Antibody variants against a RelE/StbE family toxin

The target is a type II toxin-antitoxin system mRNA interferase toxin of the RelE/StbE family, from Bacteria candidate phyla.

Target sequence: MMNIRFHKNFEKQYKKLKKREQKKVQERLELFLKNPFNSQLNNHSLKGRYTDYRSINITGDLRAIYKFISEEECIFVVVDSHSNLYS

Starting antibody Fv, numbered sequentially along each chain: VH: EVQLVESGGGLVQPGRSLRLSCTASGFTDIAQTMDWVRQAPGKGLEWVAEIISLIGLEHTEYAESVKGRFTISRDDSKSIVYLQMNSLRTEDTALYYCTRQQFFRTSNDTHSGMDVWGKGTTVTVSS VL: DIQMTQSPSSVSASVGDRVTITCRASQSVRDDLNWYQQKPGKAPKLLIYKASSLHSGVPSRFSGSGSGTDFTLTISSLQPEDFASYFCQQDYGKVMTFGGGTKVEME

This is the structural model for those sequences.
């Protein structure tokens, strides 16, 4: 059973999202809780400044960044556009 | 089957407080978006407040007419959503519905609508 | 806040009539518009989401159209159970708003 935590930065970024994006985040996190590796999420490891983190897709451009704390626990730290994450 | 039951309505004087409860049963989803919608006698629908609750992530929104006076909250251990109504005014007199938003997912998009409603609880604010 | 203006406020119609209800938003809500039906003494019922998608169990005589600021609910052939009030609701803003409602009454 996967336990999810949210970093304060994720919460701050979530609150600034448009309502349509907020709804998509909720829907994708529900999907993540059911199966973190559902193909729709494009769950993959990251390189560079986000080494040791993973990404899931929220929209075509919007990403959520997380890492495992343990085998059954993870923390989401960022939700932002692809361009902002890799600039 | 999801069912919502409101309670806590009544007759109160202006300036007083009242707390409404919405008890939810039959939930199968991990995350729930819940709203309060009110309807004054013989009038249309007015959205009041929303709580978005995913484990550890809580977000609330309020209609301008109630901001600063009403507080929506959730007790996940009891599957209850509350509406704390302070500084009540005569214009707050209404039937208060609790609702649940259903998400409708498409390949590119997510939409929602209030697909489950309770029967409502009546709040009357009168001298 | 996004204002929703519904027209007409009421309509008298007979069984079999085509009924058209309009809803106008004060700014674009894209396709984040829902329609609800409310019968006297009952809670509202979701009819249409995403401007034109029928909710489960809603008869095909109901249809929705529009995007942006102008939206229409159409009942192609009014049935006895369709005499009710109808409300549009925008879900684009974080503050949601309903139209003033349209009462469809027996002529």
């Amino acid at each position: 059973m996967m336990n999810i935590r949210f970093h304060k930065n994720f919460e701050k970024q979530y609150k600034k999202l448009k309502k349509r994006e907020q709804k998509k985040v909720q829907e994708r996190l529900e999907l993540f809780l059911k199966n973190p590796f559902n193909s729709q999420l494009n769950n993959h490891s990251l390189k560079g400044r986000y080494t040791d983190y993973r990404s899931i897709n929220i929209t075509g451009d919007l990403r959520a960044i997380y890492k495992f704390i343990s085998e059954e626990e993870c923390i989401f730290v960022v939700v932002d556009s692809h361009s902002n994450l890799y600039s | 089957e999801v069912q919502l039951v409101e309670s806590g309505g009544g007759l109160v004087q202006p300036g007083r407080s009242l707390r409404l409860s919405c008890t939810a049963s039959g939930f199968t989803d991990i995350a729930q978006t819940m709203d309060w919608v009110r309807q004054a006698p013989g009038k249309g629908l007015e959205w009041v407040a929303e709580i978005i609750s995913l484990i550890g992530l809580e977000h609330t929104e309020y209609a301008e007419s109630v901001k600063g006076r009403f507080t929506i909250s959730r007790d996940d251990s009891k599957s209850i959503v509350y509406l704390q109504m302070n500084s009540l005014r005569t214009e707050d007199t209404a039937l208060y519905y609790c609702t649940r938003q259903q998400f409708f997912r498409t390949s590119n998009d997510t939409h929602s609508g209030m697909d489950v409603w309770g029967k409502g609880t009546t709040v009357t604010v009168s001298s | 806040d996004i204002q929703m203006t519904q027209s007409p406020s009421s309509v008298s119609a007979s069984v079999g009539d085509r009924v058209t209800i309009t809803c106008r938003a004060s700014q674009s809500v894209r396709d984040d518009l829902n329609w609800y039906q409310q019968k006297p003494g009952k809670a509202p019922k979701l009819l249409i989401y995403k401007a034109s998608s029928l909710h489960s169990g809603v008869p095909s005589r109901f249809s929705g159209s529009g995007s942006g600021t102008d939206f229409t609910l159409t009942i192609s052939s009014l049935q006895p159970e369709d005499f009710a009030s109808y409300f549009c609701q925008q879900d684009y803003g974080k503050v949601m708003t309903f139209g003033g409602g349209t009462k469809v009454e027996m002529e």

Every structure and binding outcome here comes from computation, not experiment.

Round 1 introduces heavy-chain S107V + light-chain M96L, and predicted binding hardly shifts. Both positions are peripheral before and after, the first grazing target K24 and the second target K19. Heavy-chain H111 loses its hydrogen bond to target R20 at no evident net cost. The starting design remains the current lead.

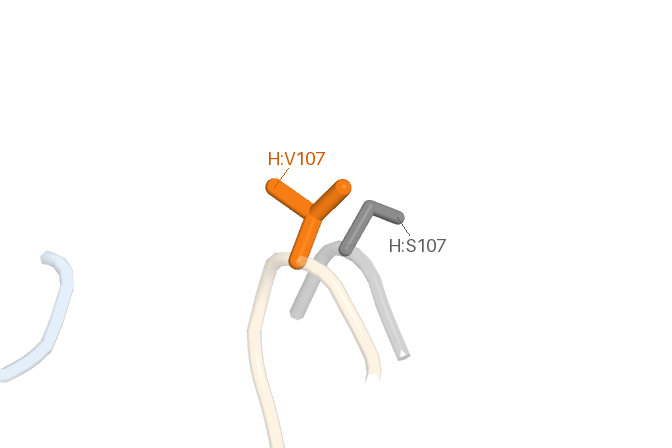
Heavy-chain S107V has no target residue near enough to draw; close-ups show the old side chain in gray, the new in orange and target residues in blue. Here and below, any dashes link polar atoms that lie close in one sampled model; the text counts only contacts that most of the models share.

With heavy-chain R105I + light-chain M96K in place, predicted binding is far weaker than for the current lead. R105 forms a salt bridge with target E27 and a hydrogen bond to target Q40, and isoleucine can supply neither. The new lysine may also repel target K19. The variant cannot be placed reliably on the target, so both explanations are inferences.

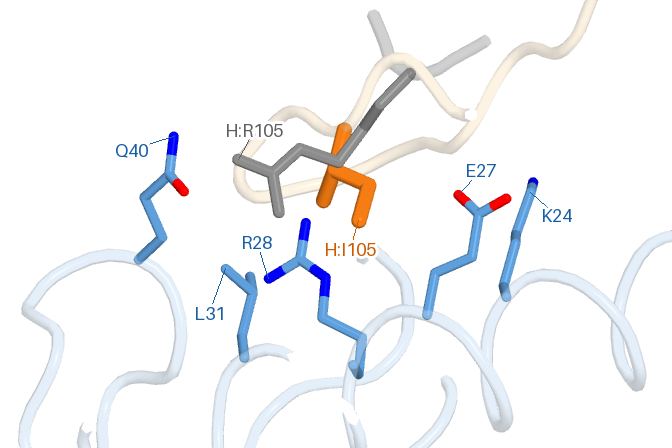
Heavy-chain R105I is shown with target K24, E27, R28, L31 and Q40.

By the model's reckoning, heavy-chain T33V + light-chain K94D binds far more weakly, with no dependable binding geometry. Valine resembles threonine in shape but lacks the hydroxyl that could hydrogen-bond to target Q26. K94 bonds to the backbone of target K15 and L17, where an aspartate side chain could not act as a donor.

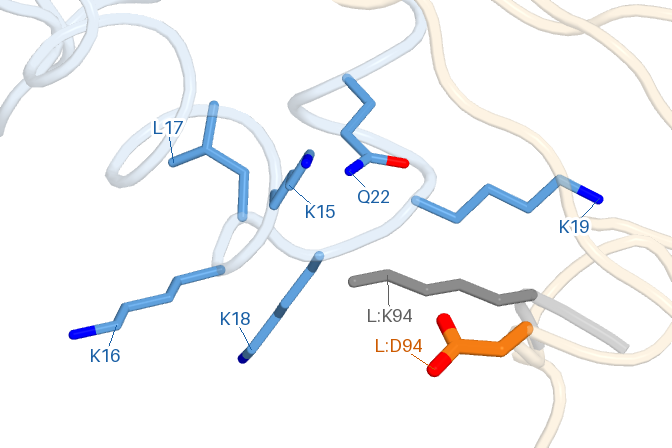
Light-chain K94D, laid onto the earlier pose, is shown with target K15 through K19 and Q22.

Scoring heavy-chain F103L + S107P places its predicted binding far below the current lead's. F103 rests against target Q26, but the variant's contacts are too uncertain to read. Position 107 accepted valine earlier, so proline's rigid backbone may distort the CDR-H3 loop, although this pair cannot separate the two mutations.

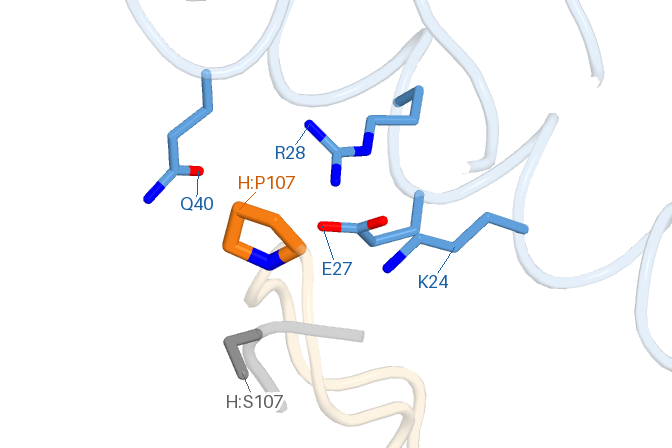
Heavy-chain S107P, laid onto the earlier pose, is shown with target K24, E27, R28 and Q40.

Introduce heavy-chain G56E + light-chain K94S and predicted binding falls steeply, leaving no trustworthy complex. Glutamate adds bulk and negative charge where glycine brushes target F6 and E11. Serine is probably too short to reach the target backbone as K94 does, so either change could be responsible.

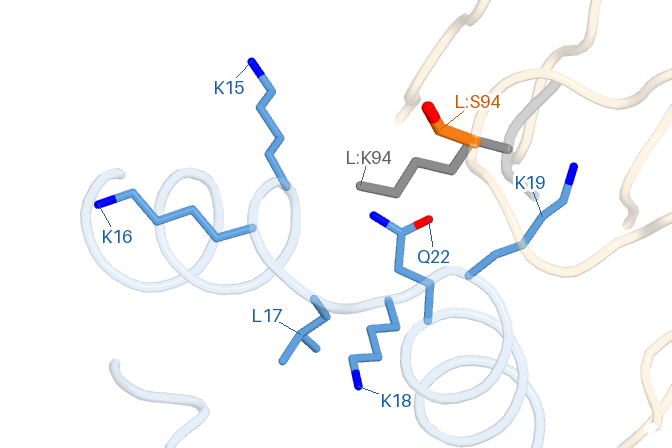
Light-chain K94S is shown with target K15 through K19 and Q22.

With heavy-chain R105K + T110D in place, modelled binding is far weaker and the antibody's placement is uncertain. T110 nestles among target K23, K24 and E27, hydrogen-bonding to the last two, so an aspartate there might be repelled by E27. Lysine keeps the charge of R105 but may not reach both target E27 and Q40.

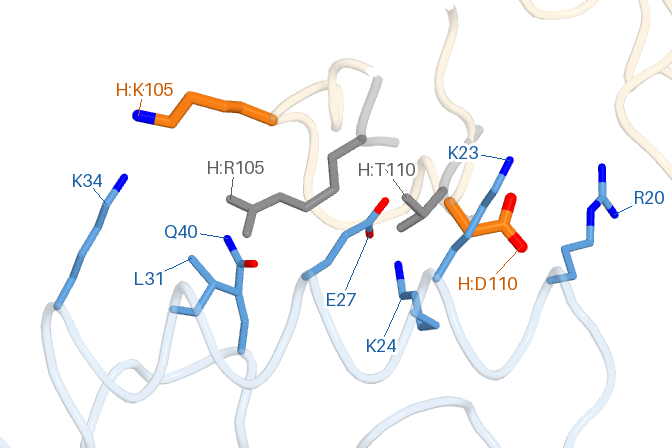
Heavy-chain R105K + T110D is shown with target residues including K23, K24, E27 and Q40.

The model rates heavy-chain T33K + light-chain G93P a far weaker binder and finds no convincing fit. A long lysine may crowd the spot where T33 bonds to target Q26. G93 bonds to target K19 through its own backbone, which proline would constrain and strip of its amide hydrogen.

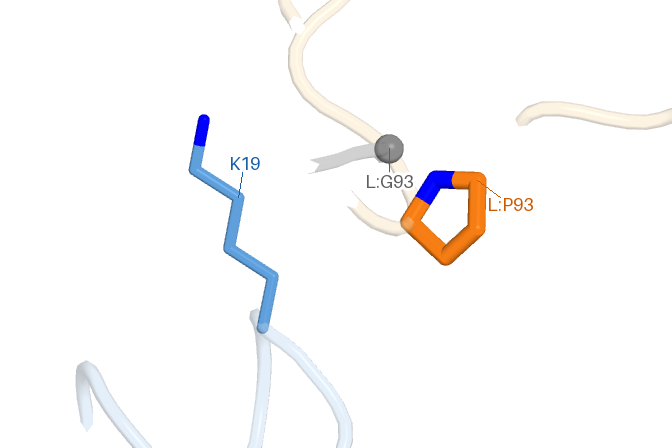
Light-chain G93P, laid onto the earlier pose, is shown with target K19.

Scoring heavy-chain G56S + T106G puts it above the current lead in predicted binding. Position 56 still only skims target F6, and position 106 target K24. The new contacts arise elsewhere, as heavy-chain I55 settles against target I4 and light-chain Y92 against target R20, perhaps through small loop adjustments. Both mutations are carried forward.

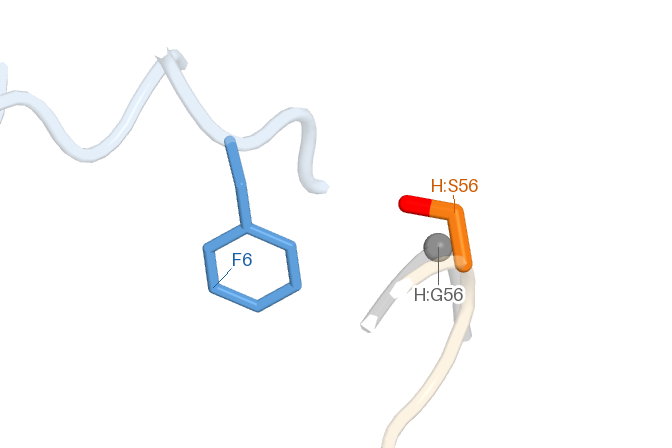
Heavy-chain G56S is shown with target F6.

Add heavy-chain E58I + D109S and predicted binding improves. Position 58 stays in light contact with target K15, while position 109 trades a salt bridge with target R20 for glancing contact with target R20 and K24. These contacts do not explain the gain, since two acids disappear from beside positive residues. This variant becomes the current lead.

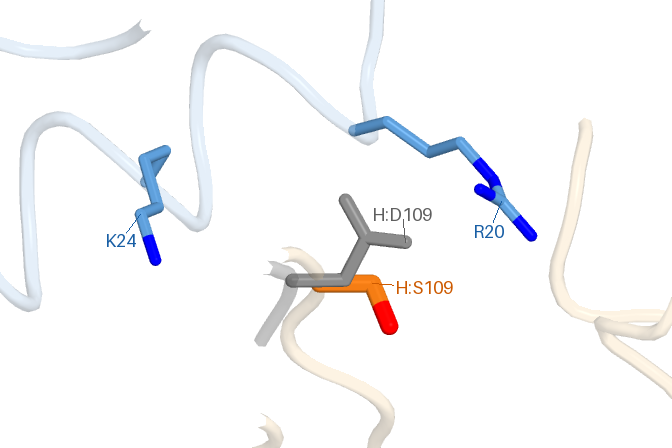
Heavy-chain D109S is shown with target R20 and K24.

With heavy-chain S56T + F103L in place, predicted binding is stronger than for the current lead. Phenylalanine leaned on target Q26, whereas leucine lies against K23, Q26 and E27, suggesting that it fits this face of the target helix better. T56 remains marginal, and heavy-chain L54 gains contact with target F6. Neither mutation is isolated, but the result points toward proline as the trouble in round 4. Both are kept.

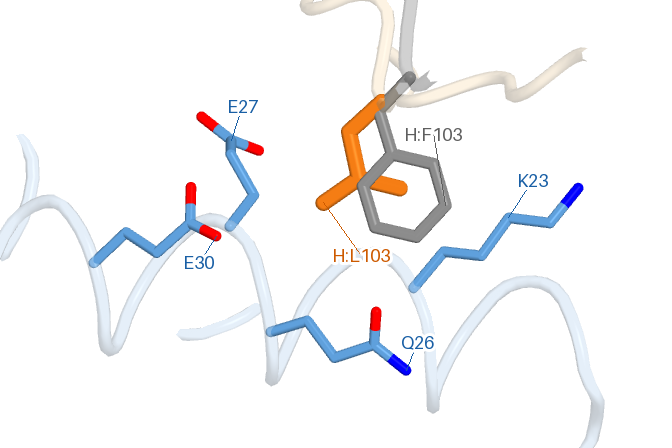
Heavy-chain F103L is shown with target K23, Q26, E27 and E30.

By the model's reckoning, light-chain R30D + M96L binds about as well as the current lead, which stays. Aspartate removes a like-charge pairing with target R20 but gives up the packing there, and position 96 still grazes target K19. That lysine gains a salt bridge to heavy-chain E50 while losing its bonds to light-chain D91 and G93. Heavy-chain R105 also loses the salt bridge it now makes with target E30. The gains and losses plausibly cancel.

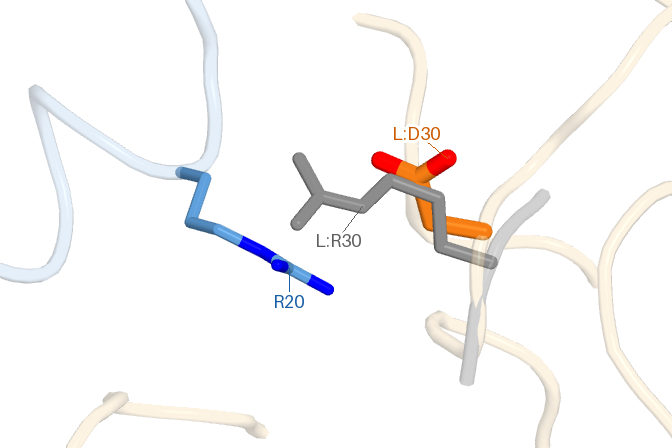
Light-chain R30D is shown with target R20.

Scoring heavy-chain T56M + R105Y places it far below the current lead in predicted binding. Tyrosine still lies against target E27 but offers target E30 a neutral hydrogen bond in place of a salt bridge. Methionine merely brushes target I4 instead of F6. Lost charge at 105 or extra bulk at 56 could account for the drop.

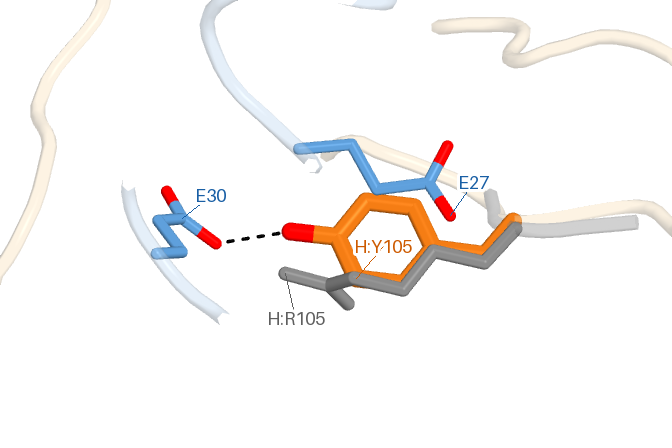
Heavy-chain R105Y is shown with target E27 and E30.

Introduce heavy-chain I55V + L103W and you get a large decline in predicted binding. Valine, one carbon smaller, loses the snug contact with target I4 and F6, and heavy-chain L54 also comes away from F6. Tryptophan meets the same target residues as leucine. A loosened hydrophobic patch is a likely cause, though the large ring may contribute.

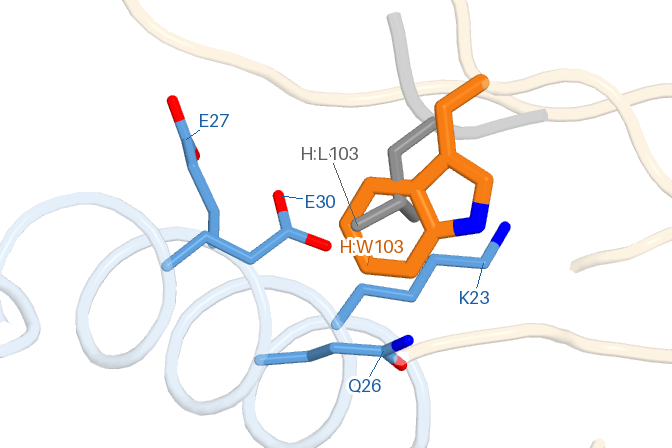
Heavy-chain L103W is shown with target K23, Q26, E27 and E30.

With heavy-chain L103I + R105K in place, computed binding is weaker. Lysine preserves both the packing against target E27 and the salt bridge with target E30. Isoleucine, which branches closer to the backbone than leucine, only skims target K23 and Q26 and loses E27. Shape at 103 therefore seems the likelier cause.

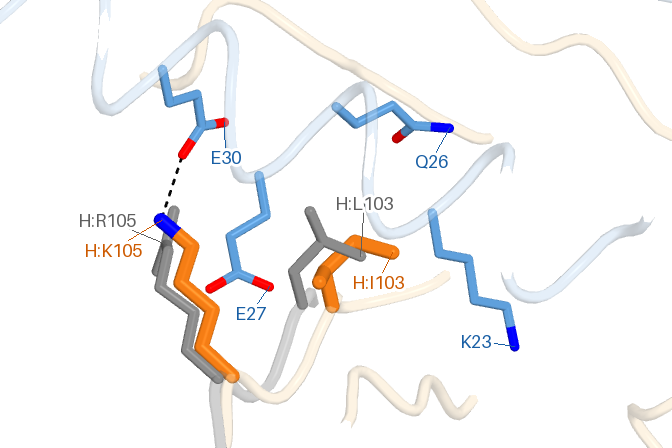
Heavy-chain L103I + R105K is shown with target K23, Q26, E27 and E30.

The model judges heavy-chain I52M + S107V about as good a binder as the current lead, and neither mutation is kept. Methionine firms up contact with target Y14 and Q26, valine just reaches target K24, and the heavy-chain A31 backbone gains a hydrogen bond to target E30. Heavy-chain R105 loses its salt bridge to that glutamate, which may offset these additions.

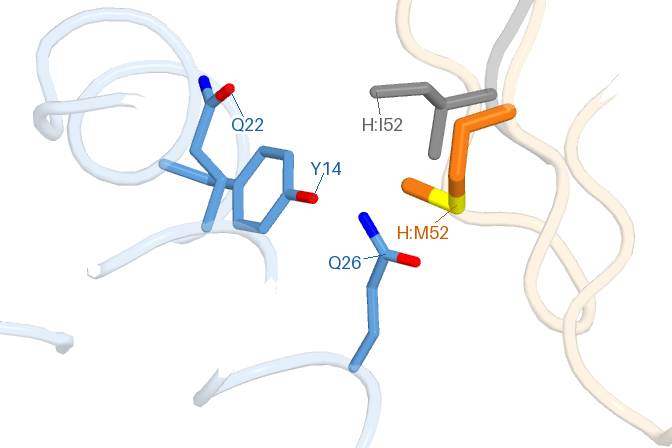
Heavy-chain I52M is shown with target Y14, Q22 and Q26.

Scoring heavy-chain T56M + H59D puts its predicted binding far below the current lead's. Histidine lies against target Y14 and K15, while aspartate retains only K15, and methionine makes no lasting contact. Light-chain Y92 gains packing against target R20, evidently too little to compensate. Losing Y14 may matter, but both variants carrying T56M fare badly, so methionine is also suspect.

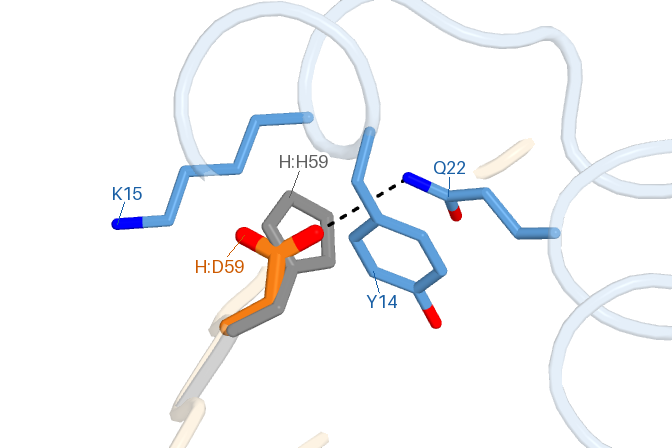
Heavy-chain H59D is shown with target Y14, K15 and Q22.

The best design overall comes from round 10 and is predicted to bind far better than the start, with a confidently modelled interface. It carries heavy-chain G56T + E58I + F103L + T106G + D109S and an unchanged light chain.

Final sequence: VH: EVQLVESGGGLVQPGRSLRLSCTASGFTDIAQTMDWVRQAPGKGLEWVAEIISLITLIHTEYAESVKGRFTISRDDSKSIVYLQMNSLRTEDTALYYCTRQQLFRGSNSTHSGMDVWGKGTTVTVSS VL: DIQMTQSPSSVSASVGDRVTITCRASQSVRDDLNWYQQKPGKAPKLLIYKASSLHSGVPSRFSGSGSGTDFTLTISSLQPEDFASYFCQQDYGKVMTFGGGTKVEME

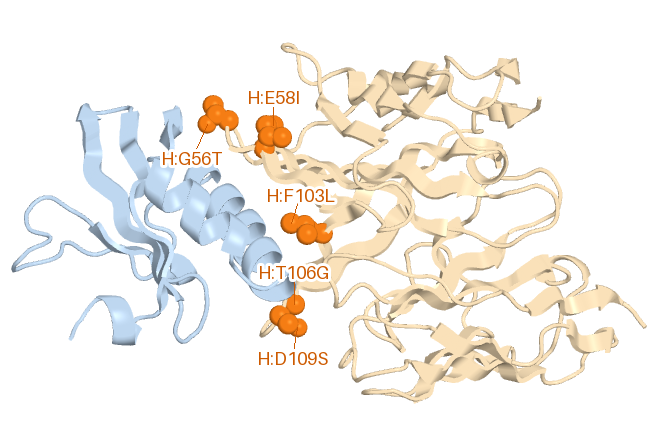
The final complex has the target in pale blue, the antibody in pale orange and side chains that differ from the start as orange spheres.

Against this target, the predictions favor a hydrophobic CDR-H2. Heavy-chain L54, I55 and L57 together cover target I4, F6, F10, Y14 and L29, and heavy-chain H59 lies against target Y14 and K15. Along the target helix bearing K23 to E30, they favor leucine at heavy-chain 103, a positive side chain at 105, and hydrogen-bonding hydroxyls at T110 and S112. Threonine at heavy-chain 56, isoleucine at 58, glycine at 106 and serine at 109 belong to favored pairs, though their individual worth is unknown.

On the light chain, the favored design keeps acidic D31 and D32 against target R20, and D91 against target K19 and K23. It also keeps light-chain G93 for its backbone hydrogen bond and K94 as a long donor to the target backbone.

Because the mutations come in pairs, the cautions are inferences. The predictions argue against proline at heavy-chain 107 or light-chain 93, and against replacing heavy-chain T33 or light-chain K94. In the heavy chain they also discourage long side chains at 56, aspartate at 59 or 110, trimming I55, isoleucine or tryptophan at 103, and removing the charge at 105.